# Shaping a nanobody against a Staphylococcus aureus toxin domain

Our target is a bacterial toxin 50 domain-containing protein from Staphylococcus aureus: MISNGKMTMKLNNVKQKRHILCTNEYNNKKNNSSLLPSYTIIDSNESEKMTKKEFIDIPVLFDDEGNFRIKQVIDYKKIIGKSYVNGKYIETKLGKVHYSKTGFHVVPYIKKE

Our binder is a nanobody, numbered sequentially along its chain, and it starts as: QVQLQESGGGLVQAGGSLRLSCAASGTIVSKNIVGWYRQAPGKEREFVAAIFSGGRTEYADSVKGRFTISRDNAKNTVYLQMNSLKPEDTAVYYCAVYENLSDGRVYQPYWGQGTQVTVSS

This is the structural model for those sequences.
């Protein structure tokens, strides 16, 4: 657990709901954006457990306010969600983890090529 | 197909020294962040030291002044020189490479198998 970086290794439910189908947060993000949001297909408890297993702090990755300045891509080894790419939703095993003082959330990710 | 192989661990008396090596293949250590972590039995894995692509280094407070991270770009290898070892330094030491994915500030970590360091009193 990162104590000096002021980071909480708990899922930020509000931010994560922006990427969960059929939530108010997802629908609000969808309705206020020209691009469709990515979404997860695993539940939040599972995603939290899997992310904690792979997390490793590097103290210099946080700014002076304790926010994580580097995002990590984790290979979860199974399909965790879909990302909107070139007008289509594509399944992925990769999640880009966004960290903050209030917790983290996972955004399904497709490597750029 | 990033592969990391740690070596140089062993048994050493308190006050002694060891040098760990992390040989990498499938990635270039000088283009990425490379770090050392350790895990003692029953404890969570903790950060020890890191070297960044530009050569900047960072250390956990518990090892500052005693440990030095460095790299040899020709051998694609990162080292951890551990001096003034204490029993509290006893752990499995892991090398990790944070490979930069071209979308700046996004990294994918890869891990070695670990090497045991045991410091007797």
């Amino acid at each position: 657990m990162i104590s000096n970086g002021k980071m909480t290794m708990k899922l930020n439910n509000v931010k994560q709901k922006r990427h969960i189908l059929c939530t108010n947060e997802y629908n609000n993000k969808k309705n206020n954006s020209s691009l469709l949001p990515s979404y997860t297909i695993i539940d939040s408890n599972e995603s939290e457990k899997m992310t904690k297993k792979e997390f490793i702090d590097i103290p210099v990755l946080f700014d002076d306010e304790g926010n994580f300045r580097i995002k990590q891509v984790i290979d979860y080894k199974k399909i965790i969600g879909k990302s909107y790419v070139n007008g289509k939703y594509i399944e992925t095993k990769l999640g880009k983890v966004h960290y903050s003082k209030t917790g983290f959330h996972v955004v399904p990710y497709i490597k750029k090529e | 197909q990033v592969q990391l192989q740690e070596s140089g661990g062993g048994l050493v008396q308190a006050g002694g020294s060891l040098r760990l090596s992390c040989a990498a293949s499938g990635t270039i250590v000088s283009k990425n962040i490379v770090g050392w972590y350790r895990q003692a039995p029953g404890k969570e894995r903790e950060f020890v030291a890191a070297i960044f692509s530009g050569g900047r280094t960072e250390y956990a407070d518990s090892v500052k002044g005693r440990f030095t991270i460095s790299r040899d770009n020709a051998k694609n290898t990162v080292y951890l020189q551990m001096n003034s070892l204490k029993p509290e330094d006893t752990a499995v030491y892991y090398c990790a490479v944070y490979e930069n994915l071209s979308d700046g500030r996004v990294y994918q970590p890869y891990w070695g198998q670990g090497t045991q360091v045991t410091v007797s009193s």

Let's look at where they meet. On the target, I56, I58, P59 and V60 form a hydrophobic patch running from a loop into a helix. The nanobody covers it with framework residues Y37, F47 and W111, with F52 and E58 from CDR2, and with Y98 from CDR3. Nearby, the target's K71 to V73 strand offers backbone hydrogen bonds to binder R105 and Y107, while binder L101 and D103 reach toward the target's Y109, K111 and K112.

Every structure and outcome we discuss comes from a prediction model, so real binding may differ. We compare each mutant with the baseline, the best design so far, which to begin with is the starting nanobody.

## CDR3 along the target strand

We begin with two substitutions, R105->Y and Y107->R. The predicted binding call for the pair is a loss. In the baseline, both residues rest on target I70 and make backbone hydrogen bonds to the strand. The mutant cannot be placed on the target reliably, so we have no new contacts to read, and we cannot divide the blame between the substitutions.

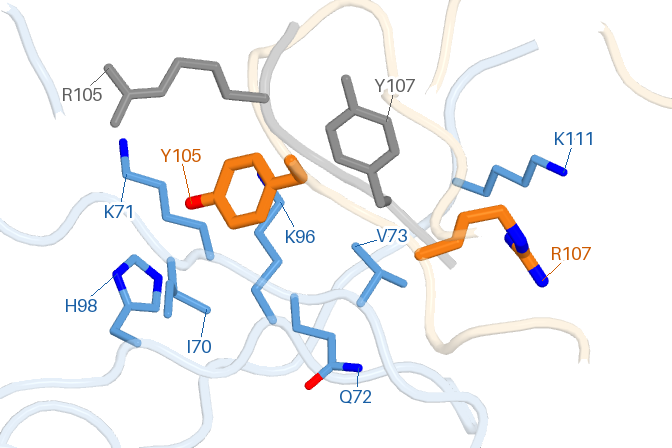
R105->Y and Y107->R, with old side chains in gray and new ones in orange, beside target residues including I70, K71 and V73 in blue. The close-ups each come from a single predicted structure, whose polar contacts are dashed; the text follows the consensus of the predictions, so the two can differ.

Now take Y98->H, at the base of CDR3. It is predicted to make the nanobody a looser binder than the baseline. Binder Y98 lies against target I58, and with histidine there the arrangement of the complex becomes uncertain. Histidine is smaller and more polar, so it may be a poorer partner for this greasy surface.

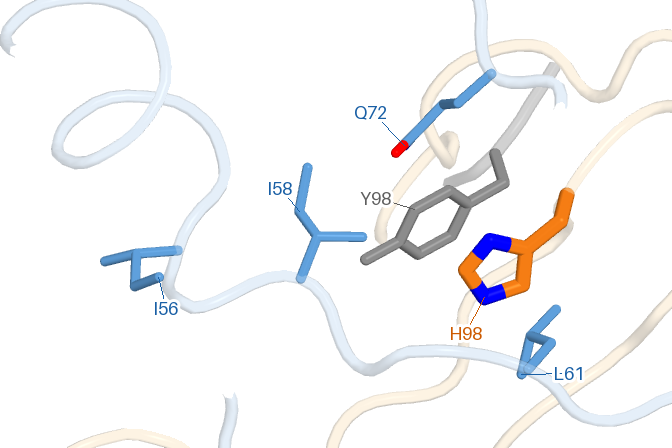
Y98->H with target I56, I58, L61 and Q72.

The next mutant combines F52->Y and R105->Y. What it produces, in the model, is essentially unaltered binding. Yet the nanobody shifts. Binder residue 52 leaves target V60 for F62, D63 and D64, and hydrogen bonds to the backbone of target P59. Binder Y105 gives up the arginine's backbone bonds, lies on target K71, Q72, V73 and K96, and hydrogen bonds to target H98. Gains and losses seem to cancel, and we keep the baseline.

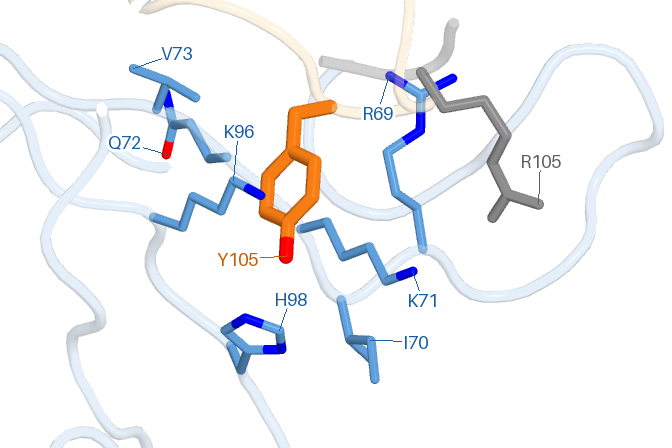
R105->Y with target R69 through V73, K96 and H98.

Suppose we pair F52->Y with Y107->M. With both in place, the nanobody is expected to bind about as before. This time binder Y52 stays on target V60. Binder M107 touches target V73, but the tyrosine's contact with target I70 and its backbone bonds disappear as the nanobody moves. New packing by binder Y98 and R105 may compensate. Neither substitution is kept.

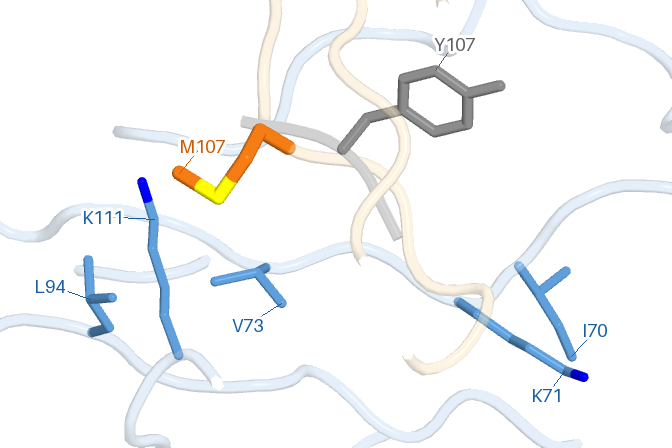
Y107->M with target I70, K71, V73, L94 and K111.

Here is R105->Y alone. The computed call is no real change. The arginine sits near target R69, a like charge, but also bonds to the target backbone. Tyrosine removes both features and settles on target K71, V73 and K96, hydrogen bonding to K96. In the shifted complex, binder V106 takes over the backbone pairing with target K71. It looks like an even trade, and the baseline stands.

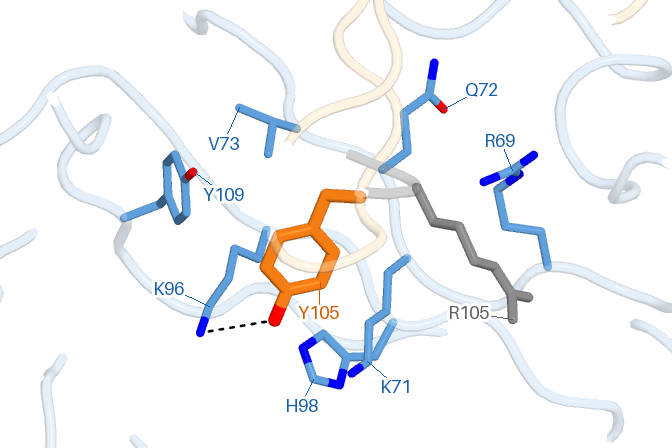
R105->Y with target residues including R69, K71, V73 and K96.

## Around the tip of CDR3

We turn to L101->F together with Y110->D. The model makes this mutant a far looser binder than the baseline. Binder L101 nestles among target V73, Y109 and K111, whereas binder Y110 only grazes K111. The leucine therefore has more to lose, but with two substitutions and no dependable structure, this mutant alone cannot tell us which matters.

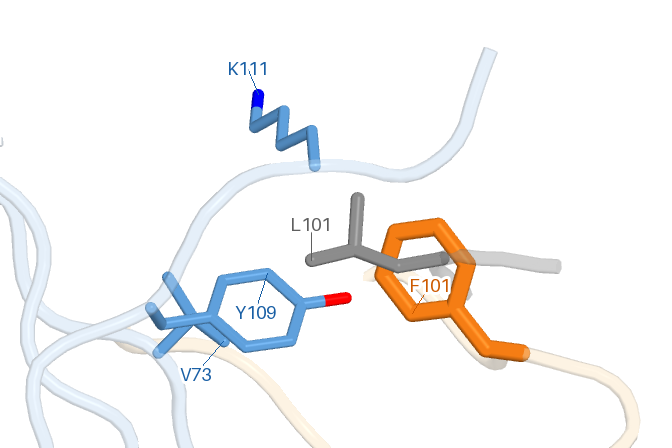
L101->F, laid onto the baseline pose, with target V73, Y109 and K111.

What about reversing a charge, with R105->D? The predicted result is weaker binding. You might expect aspartate to suit the nearby target R69, but no trustworthy complex emerges. Arginine and tyrosine both offer a large surface for packing at this position, and the short aspartate may simply offer too little.

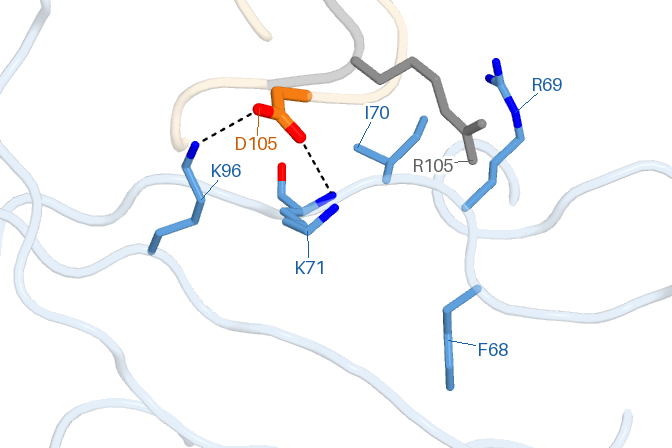
R105->D with target F68, R69, I70, K71 and K96.

Next we remove a charge, with D103->Q. Carrying glutamine, the nanobody is predicted to bind much as it did. Binder D103 forms a salt bridge with target K112, and the glutamine finds no lasting partner. That bridge apparently contributes little, as is common for charge pairs exposed to water. We stay with aspartate.

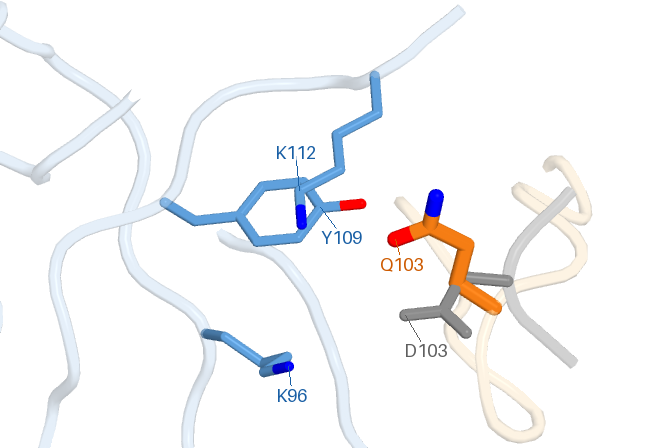
D103->Q with target K96, Y109 and K112.

Now L101->F comes by itself. The modelled call is a large loss. Again the complex is too uncertain to read, but we learn that this substitution does the damage without help from Y110->D. Both side chains are hydrophobic, so the likely issue is shape: the space among target V73, Y109 and K111 may take a leucine but not a broad, rigid ring.

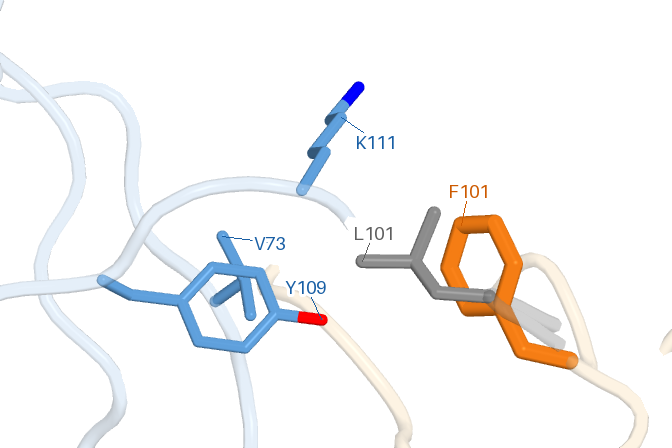
L101->F superimposed on the baseline pose, beside target V73, Y109 and K111.

## CDR1, CDR2 and the rim of the site

This mutant carries I28->P in CDR1 and E58->D in CDR2. Together they are predicted to make a tighter binder than the baseline. Binder residue 28 has no stable contact with the target before or after. Shortening binder residue 58 trades packing on target V60 for a light brush with P59, while binder Y37 gains packing on target D57. These small changes don't really explain the gain, and neither substitution can claim it alone. Both go into our new baseline.

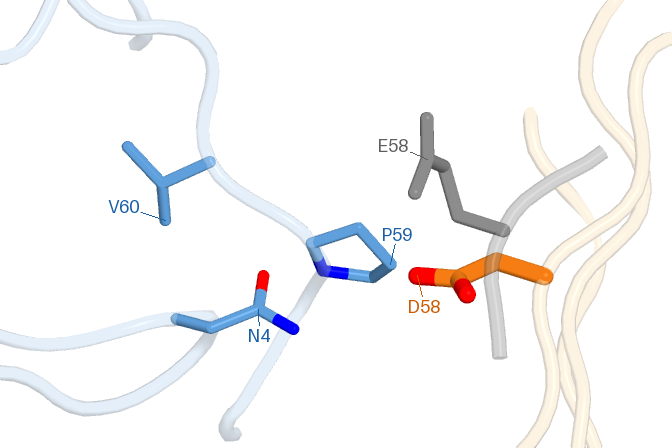
E58->D with target N4, P59 and V60.

On that background we try G54->S with R105->Y. What they produce is weaker predicted binding. Binder residue 54 makes no settled contact either way. Binder Y105 again lies on target K71, V73 and K96, and the nanobody shifts: its V106 pairs with the strand, but its Y37 loses packing on target I56, and its Y107 on target I70. Those losses may matter, though we cannot separate the serine's effect from the tyrosine's on this background. We keep neither.

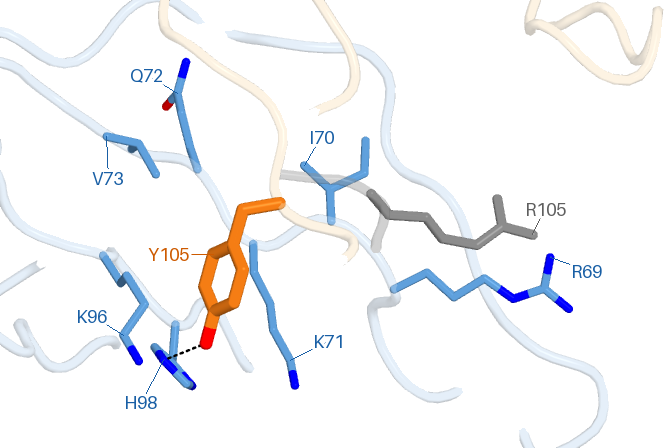
R105->Y beside target R69 through V73, K96 and H98.

## The patch around target I56 and I58

Back at the base of CDR3, we make Y98->L. Once leucine is in, the nanobody is predicted to bind far more tightly. In the current baseline, binder Y98 touches target I56, I58 and Q72. Leucine keeps I56 and Q72, while target I58 now meets binder F47 and A50. Binder R45 also gains a hydrogen bond to the backbone of target K53, although binder D103 lets go of target Y109 and K112.

A plausible reading is that a smaller, still hydrophobic side chain lets the surrounding surface seat better on the patch. Notice that the substituted residue itself gains no partner; its neighbors do. Y98->L joins the baseline.

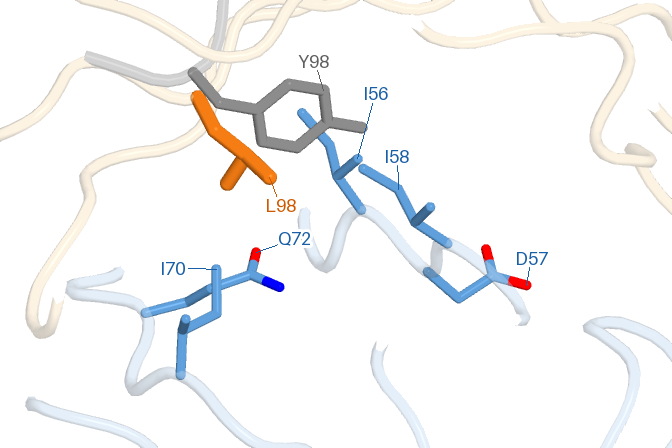
Y98->L with target I56, D57, I58, I70 and Q72.

Close by, in CDR2, comes A50->Y. The predicted call is a heavy loss. Tyrosine touches target I58 just as alanine does, and binder L98 now reaches it too. However, binder F47 loses target I58, and binder L101 loses target Y109. The added bulk probably disturbs the fit of the surrounding residues, so alanine stays.

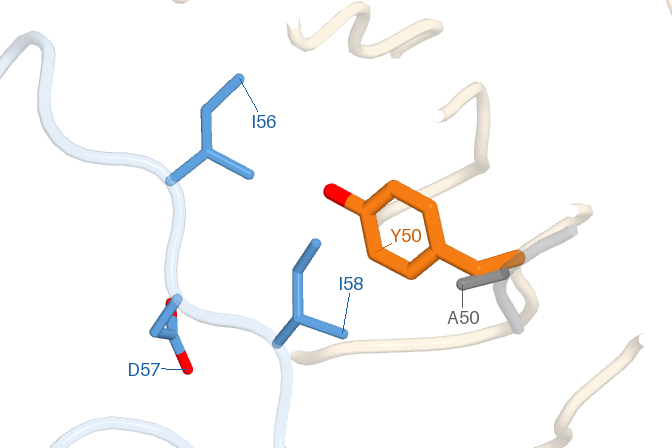
A50->Y with target I56, D57 and I58.

Then we have L98->T, which is expected to leave the nanobody a much looser binder than the baseline. Leucine sits against target I56 and Q72, while the threonine mutant has no convincing placement. Threonine is shorter, polar and branched near the backbone. Taken with histidine and tyrosine, it suggests that this position prefers a fully nonpolar side chain with moderate reach.

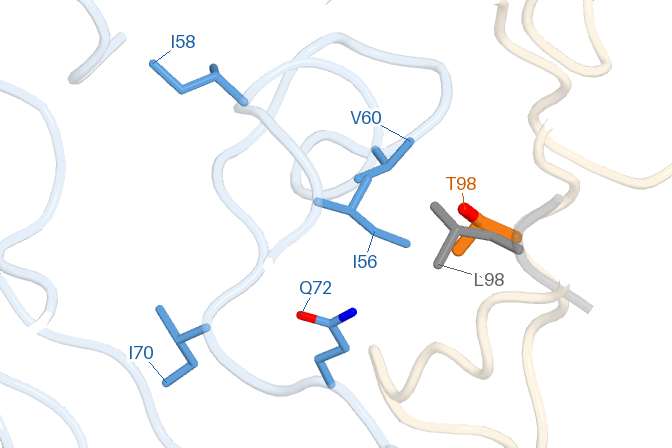
L98->T with target I56, I58, V60, I70 and Q72.

## The strand and the returning arm of CDR3

Consider Y107->L. What this gives, by prediction, is weaker binding. Leucine retains the contact with target I70 and the backbone bonds to target K71 and V73, so the contacts do not explain the drop. Nor can we say that a ring is essential, since methionine is tolerated here alongside F52->Y in the starting design. We keep the tyrosine.

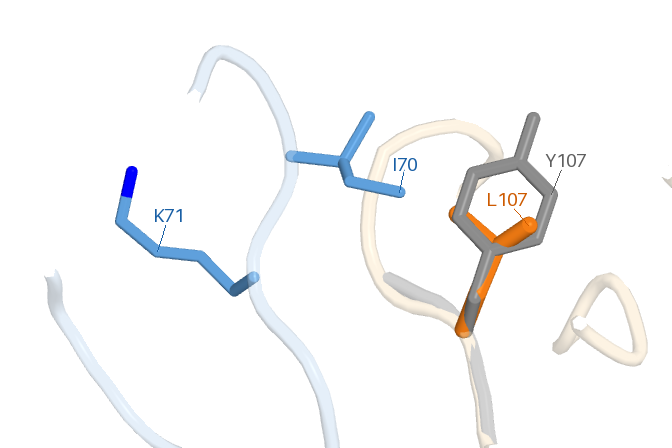
Y107->L with target I70 and K71.

Now we combine R105->Y with P109->Y. With these installed, the modelled nanobody binds far more loosely. Binder residue 105 keeps its backbone bond to target K71. Binder P109 rests on target E54 and I56, whereas its replacement reaches target I58 and Q72. The nanobody shifts, its Y37 loses packing on target I56 and D57, and its R45 loses the bond to target K53. Crowding at the patch is a reasonable guess, although P109->Y is never tested alone.

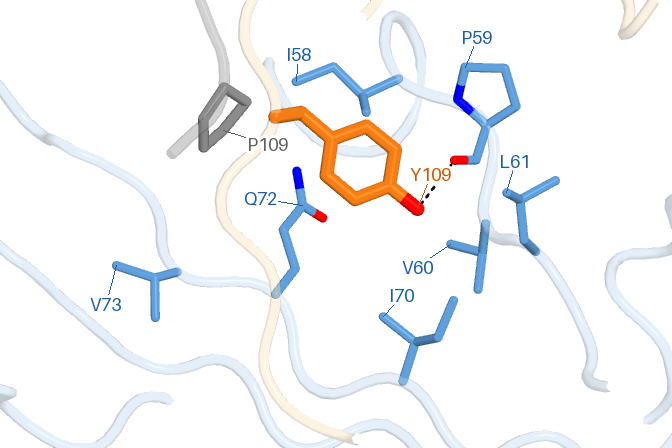
P109->Y with target residues including I58, P59, V60 and Q72.

## The interface as a whole

Our best design carries I28->P, E58->D and Y98->L, and is predicted to bind far better than the starting nanobody.

Here is its sequence: QVQLQESGGGLVQAGGSLRLSCAASGTPVSKNIVGWYRQAPGKEREFVAAIFSGGRTDYADSVKGRFTISRDNAKNTVYLQMNSLKPEDTAVYYCAVLENLSDGRVYQPYWGQGTQVTVSS

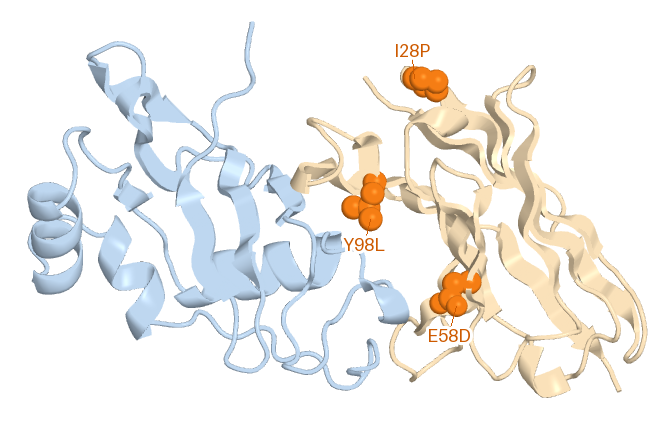
The final complex, with the target in pale blue, the binder in pale orange and side chains that differ from the start as orange spheres.

So what does this target want? The predictions favor a close hydrophobic fit over target I56, I58, P59 and V60, supplied by the binder's aromatic Y37, F47, F52 and W111 around compact A50, A96 and P109. Above all they favor leucine at binder position 98, the one improvement traced to a single substitution. Binder P28 and D58 are supported only as a pair.

Along the target's K71 to V73 strand, the favored design pairs its backbone through R105 and Y107, with tyrosine preferred to leucine at 107, and tucks L101 against target V73, Y109 and K111. The salt bridge from binder D103 appears dispensable. On the binder, the predictions advise against aspartate at 105, histidine or threonine at 98, and large rings at 50, at 101 and possibly at 109.